Scientist: The target is ThiS, a thiamine biosynthesis protein from Campylobacter. The site spans a strand around its Leu11 and a helix around its Phe25.

Scientist: Here is the target sequence: MVEIKVNGEILHFNISLSVSELLEFKNFKTERIAVELDGKILKKSFWNSTKITNGQIYEIVELVGGG

The starting nanobody, numbered sequentially rather than by an antibody scheme, is: EVQLQASGGGLVQAGGSLRLSCAASGRIFDRDIVAWFRQAPGKEREFVTAIFWRVDIYSYTDSVKGRFTISRDNAKNTVYLEMNSLKPEDTAVYYCATGENNWYNFLRDEGGYEYWGQGTQVTVSS

Predicted complex (target, then binder):
Amino acid sequence: MVEIKVNGEILHFNISLSVSELLEFKNFKTERIAVELDGKILKKSFWNSTKITNGQIYEIVELVGGG
Amino acid sequence: EVQLQASGGGLVQAGGSLRLSCAASGRIFDRDIVAWFRQAPGKEREFVTAIFWRVDIYSYTDSVKGRFTISRDNAKNTVYLEMNSLKPEDTAVYYCATGENNWYNFLRDEGGYEYWGQGTQVTVSS
């Protein structure tokens, strides 16, 4: 069992997920978001290869103000 | 639209077990979540647990972690809450609710749930 925080909410997983898959289930508009993992920006190029693992803390924000 | 029927409540001794069911009729989509909330007399309704209908992503409130298990049977469009090691403080009306999870909704937020069942009473005696 894997436990993480996403924007302060604790989530549990019985399955292996990438960051890309998590963003899809949470219905993020991936072209307009920034992802921070454990206090550091996680570049979009790493989302497919980054696995959700126990104890990770994600802050995900939607970027607004651009068309 | 979705209709929810919660059932399985009853009277049980402390330390006992109960299984609640929440049967859904209507269409369930890929990002839909289902949750159990409970309301004890004189208290605000509180989040207990939630799970996605189609994937094993879930959350529990701290006070039930390790004692309650949420599961689902997608062939029956039914979600179960298996409650073990019940305590008198678990006494409440238990409601199931469903809605679409989006990036701006926490699973624990009541406002993310559009459809609610009528509730089922759970009473735990000492």

Colleague: All the structures and binding outcomes here come from computation, not measurement. Each design is compared with the reference, the best one so far.

Scientist: Take the nanobody swaps Tyr58→Trp, Trp103→Asp and Tyr104→Gly. In CDR2, Tyr58 lies along target His12, Phe13 and Asn14. In CDR3, Trp103 touches target Asn27, Phe28 and Glu62, while Tyr104 has no stable partner.

Colleague: The trio is computed to be favorable and becomes the reference. Trp58 additionally reaches target Met1, and Asp103 and Gly104 make backbone hydrogen bonds with target Asn27 and Lys26. A broader ring and a more flexible loop may both help, but their contributions can't be separated.

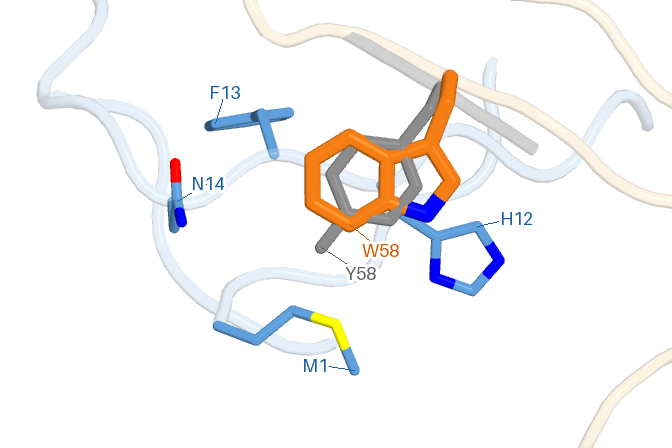
Tyr58→Trp beside target Met1, His12, Phe13 and Asn14, with the old side chain gray, the new one orange and target residues blue. Each close-up shows one of several predicted models, with close polar atoms joined by dashes; only those that persist from model to model count as bonds in the text.

Scientist: What about Gly104→Trp, where the glycine bonds to the backbone of target Lys26?

Colleague: That is computed to be unfavorable. Tryptophan reaches target Phe28, Ile60 and Glu62, but the backbone bond disappears. The bulk probably pulls the loop out of register.

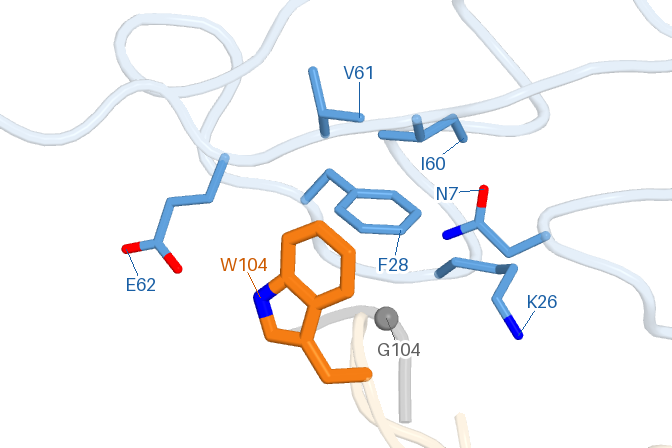
Gly104→Trp with target Lys26, Phe28, Ile60 and Glu62.

Scientist: And Phe52→Tyr with Val55→Leu? Both CDR2 residues rest against target Phe25.

Colleague: Together they are computed to be favorable, and both carry forward. Tyr52 stays on Phe25, Leu55 meets target Glu21, and the binder's Arg54 gains a salt bridge to target Glu24. The pair may seat CDR2 better along the helix.

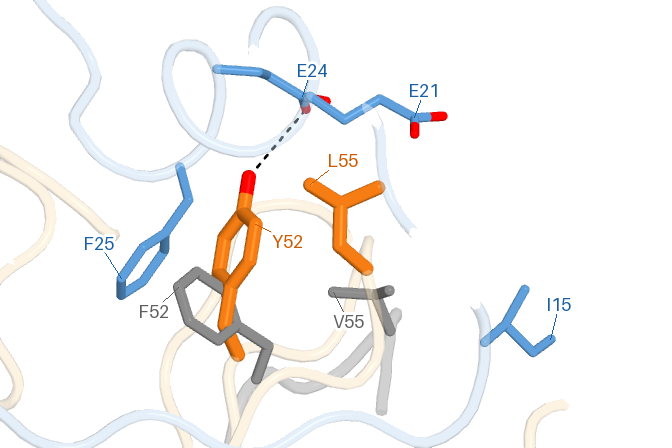
Phe52→Tyr and Val55→Leu near target Ile15, Glu21, Glu24 and Phe25.

Scientist: How does Arg54→Ser fare, given that arginine's bridge to target Glu24?

Colleague: It is computed to be unfavorable. Serine finds no lasting contact, presumably because it lacks both the reach and the positive charge to pair with the glutamate.

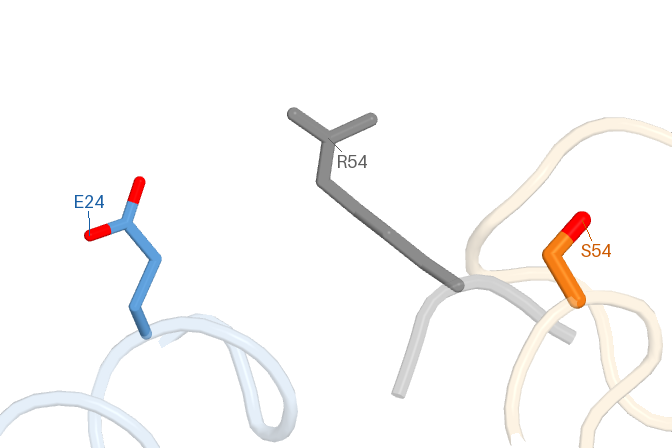
Arg54→Ser and target Glu24.

Scientist: Consider Tyr52→Thr with Leu55→Gly. The old residues touch target Phe25 and Glu21, respectively.

Colleague: This design is computed to be strongly unfavorable. Thr52 still meets Phe25, but Gly55 only grazes target Asn14. The binder also loses the Arg54 salt bridge and Ile57's contacts with target Leu11 and Leu17. Shrinking both side chains likely leaves the loop poorly supported.

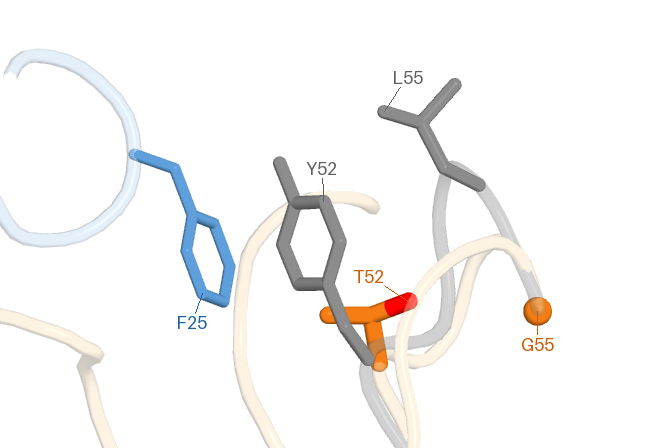
Tyr52→Thr and Leu55→Gly with target Phe25.

Scientist: What happens with Asp56→Gly? This CDR2 aspartate just brushes target His12, Phe13 and Asn14.

Colleague: The swap is computed to be favorable, giving a new reference. Glycine hardly touches the target either, so the contacts don't explain it. Perhaps it eases the loop's turn.

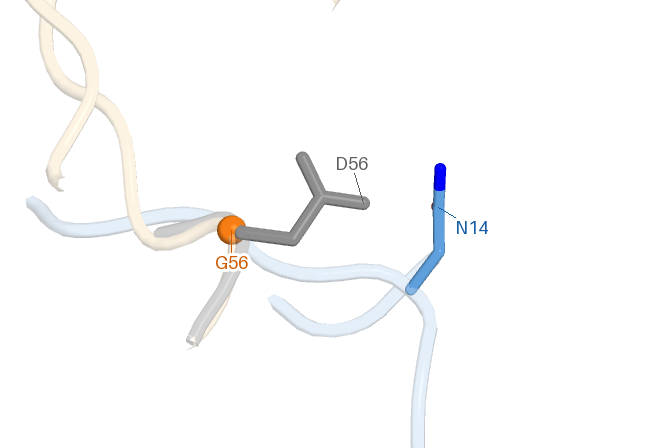
Asp56→Gly near target Asn14.

Scientist: In CDR3, Asn101 leans on target Phe25 and hydrogen-bonds to its backbone and to target Asn27. What does Asn101→Phe do?

Colleague: It is computed to be strongly unfavorable. The ring touches Phe25, but those hydrogen bonds go, as does the backbone bond from the binder's Gly104 to Phe25. A rigid ring may fit this space badly.

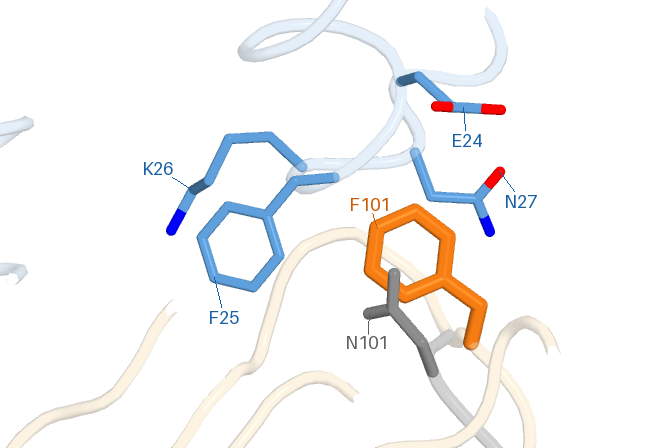
Asn101→Phe among target Glu24, Phe25, Lys26 and Asn27.

Scientist: And Trp58→Arg? Tryptophan covers target Met1, His12, Phe13 and Asn14, with a backbone bond to His12.

Colleague: The change is computed to be strongly unfavorable. Arginine contacts only Asn14. The binder's Ser59 loses its hydrogen bond to target Ile10, and framework Lys65 its salt bridge to target Glu3. An aromatic face seems to hold the binder along this strand.

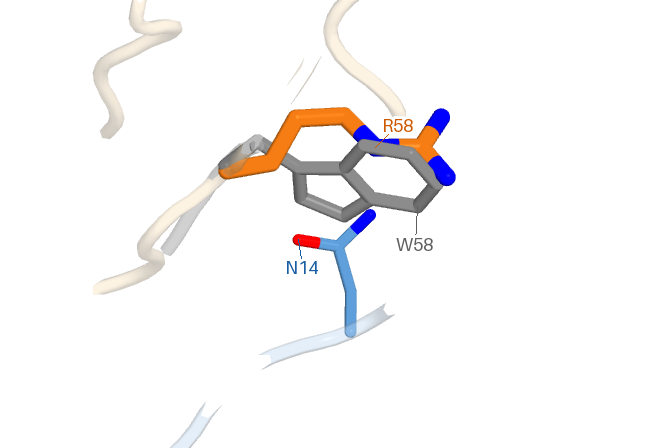
Trp58→Arg beside target Asn14.

Scientist: What of Tyr52→Val, where the ring sits against target Phe25?

Colleague: Valine is computed to be strongly unfavorable, and no reliable binding arrangement emerges. A short, branched side chain probably can't replace the ring-to-ring contact.

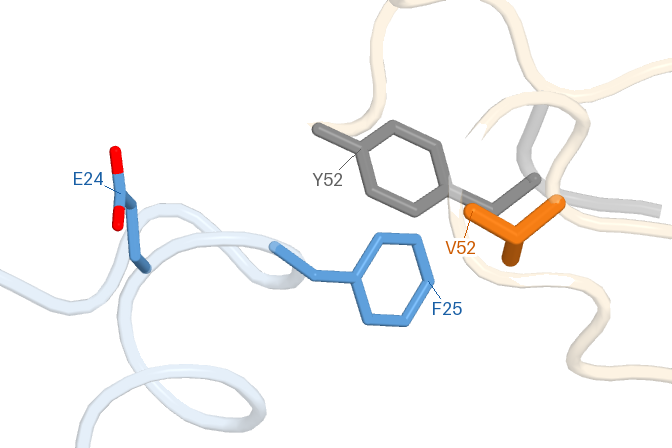
Tyr52→Val with target Glu24 and Phe25.

Scientist: Take Leu55→Met, Ile57→Leu and Gly104→Asp together. Leu55 touches target Glu21, and Ile57 nestles among target Leu11, Phe13, Leu17 and Phe25. Gly104 bonds through its backbone to target Phe25 and Lys26.

Colleague: The combination is computed to be strongly unfavorable, leaving the binder's position uncertain. Altered shape in the hydrophobic patch or lost glycine flexibility could be responsible, but no swap can be singled out.

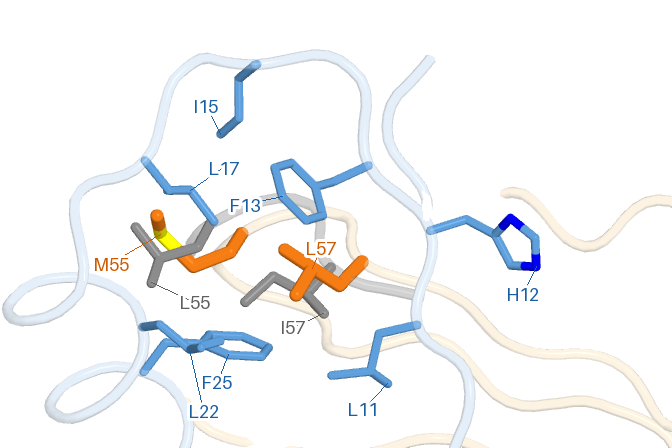
Leu55→Met and Ile57→Leu near target Leu11, Phe13, Leu17 and Phe25.

Scientist: How about Tyr52→Arg, at that same contact with target Phe25?

Colleague: It is computed to be strongly unfavorable, with no dependable docking. Although target Glu24 is nearby, a positive charge apparently can't stand in for the aromatic ring.

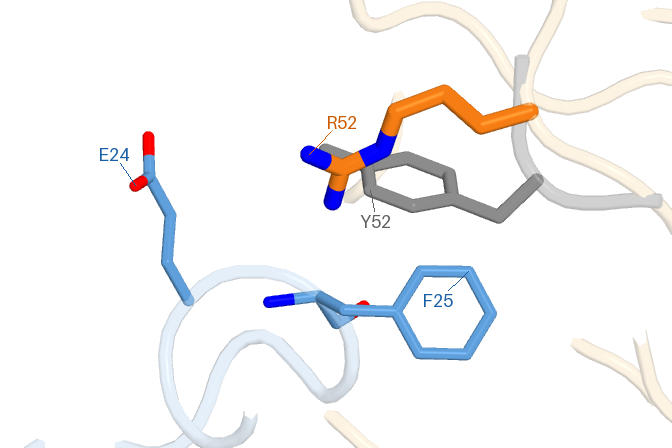
Tyr52→Arg beside target Glu24 and Phe25.

Scientist: And Ile57→Met with Asn101→Lys? Ile57 fills the target's hydrophobic patch, while Asn101 bonds to target Phe25 and Asn27.

Colleague: That pair is computed to be strongly unfavorable, and the predicted complex is too uncertain to read. Methionine may fit the patch poorly, or lysine may be unwelcome near target Lys26.

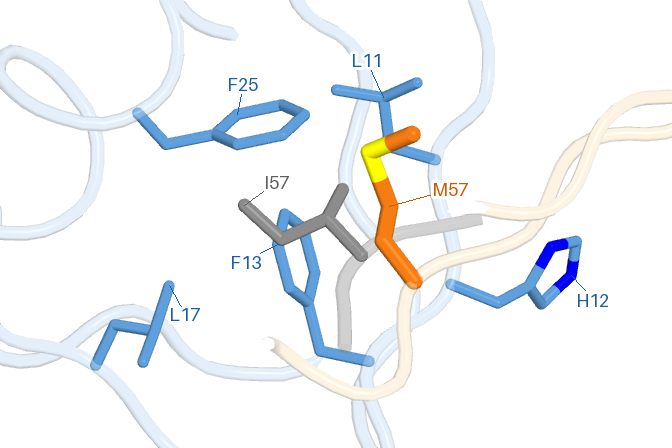
Ile57→Met among target Leu11, Phe13, Leu17 and Phe25.

Scientist: What about Asn101→Leu alone, with the same starting contacts to target Phe25 and Asn27?

Colleague: Leucine is computed to be favorable and joins the reference. It lies against both residues and keeps the backbone bond to Asn27, while the binder's Gly104 shifts its backbone pairing from target Phe25 to Lys26. Asparagine's side-chain bond is therefore dispensable. Leucine probably adds nonpolar contact in a similar shape, without phenylalanine's bulk or lysine's charge.

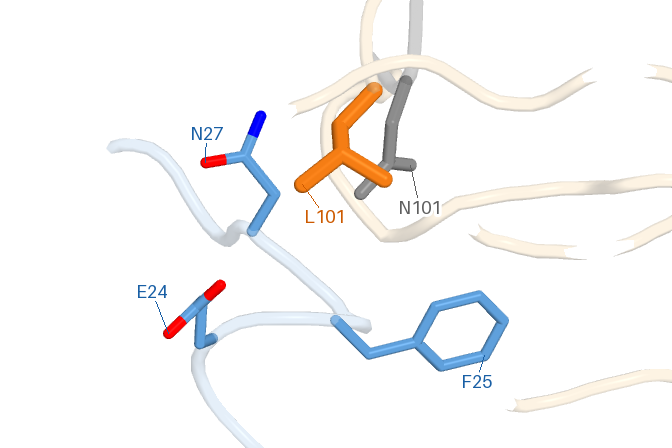
Asn101→Leu with target Glu24, Phe25 and Asn27.

Scientist: Consider Val34→Met and Leu107→Phe. Val34, in CDR1, has no persistent target contact, and Leu107, in CDR3, touches target Phe25.

Colleague: Jointly they are computed to be strongly unfavorable. Met34 stays off the target, while Phe107 adds contacts with target Glu9 and Leu11. However, the binder's Tyr52 loses a hydrogen bond to target Glu24, and Leu55 leaves target Glu21. Either larger residue could be displacing the loops.

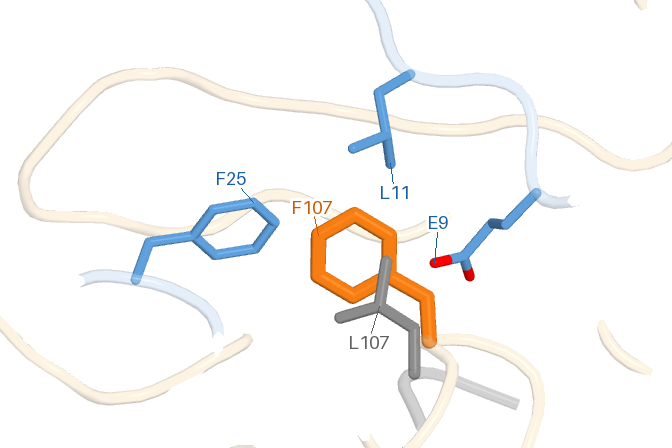
Leu107→Phe near target Glu9, Leu11 and Phe25.

Scientist: What about Ile57→Val with Ser59→Phe? Ile57 occupies the hydrophobic patch, and Ser59 hydrogen-bonds to the backbone of target Ile10.

Colleague: These swaps are computed to be strongly unfavorable, yielding no trustworthy placement. Valine offers less to fill the patch, and phenylalanine replaces the bonding hydroxyl with bulk. Either could matter.

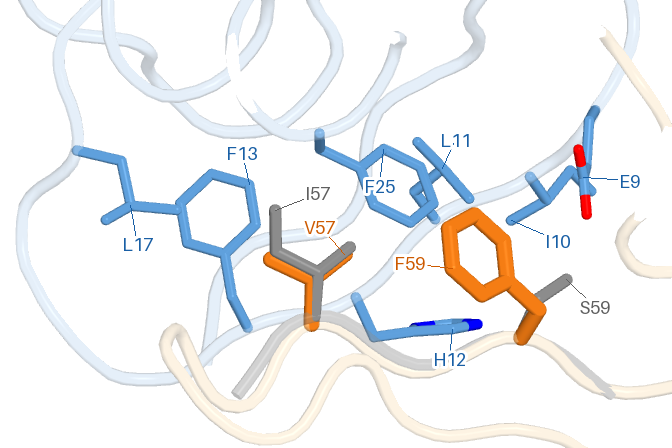
Ile57→Val and Ser59→Phe with target Ile10, Leu11, Phe13, Leu17 and Phe25.

Scientist: And Glu100→Arg? That CDR3 glutamate has no regular partner on the target.

Colleague: The charge reversal is computed to be unfavorable. Arginine has no partner either, so interface contacts offer no explanation.

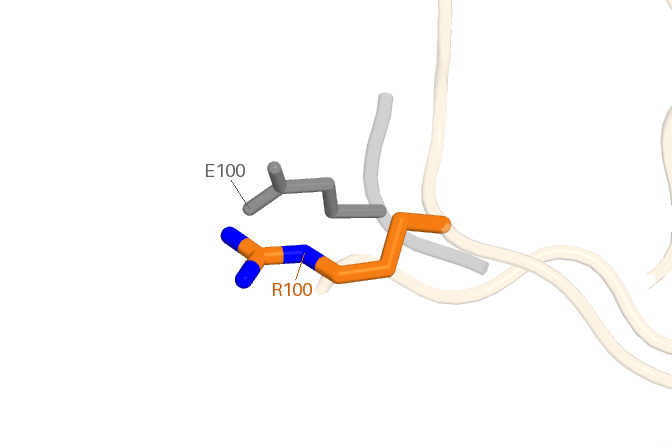
Glu100→Arg, with no target residue near enough to be drawn.

Scientist: Which design comes out best?

Colleague: The one carrying Phe52→Tyr, Val55→Leu, Asp56→Gly, Tyr58→Trp, Asn101→Leu, Trp103→Asp and Tyr104→Gly. It is computed to be far more favorable than the start, with a confidently predicted interface.

Its sequence is: EVQLQASGGGLVQAGGSLRLSCAASGRIFDRDIVAWFRQAPGKEREFVTAIYWRLGIWSYTDSVKGRFTISRDNAKNTVYLEMNSLKPEDTAVYYCATGELNDGNFLRDEGGYEYWGQGTQVTVSS

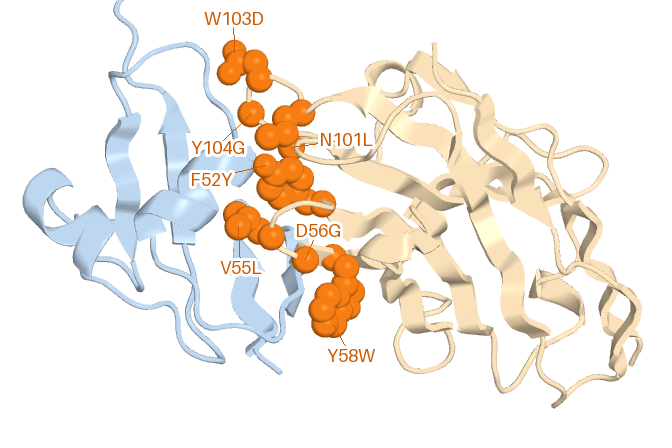
The whole final complex, with the target pale blue, the binder pale orange and side chains that differ from the start as orange spheres.

Scientist: So what does this target want from a binder?

Colleague: The predictions favor nonpolar cover for target Phe25, supplied by the binder's Tyr52, Ile57, Leu101 and Leu107. Position 52 suits an aromatic ring, and 101 a medium-sized aliphatic side chain. Isoleucine at 57 looks worth keeping, though it is only ever changed alongside other residues.

Along the target's strand, they favor an aromatic at binder position 58 and retain Ser59's hydrogen bond. On the helix side, they favor Arg54 pairing with target Glu24, with Leu55 beside it. Glycine suits binder position 56, and also 104, where the backbone bonds to target Lys26.

They argue against valine or arginine at 52, arginine at 58 or 100, and bulky rings at 101 or 104, even when a ring reaches more of the target.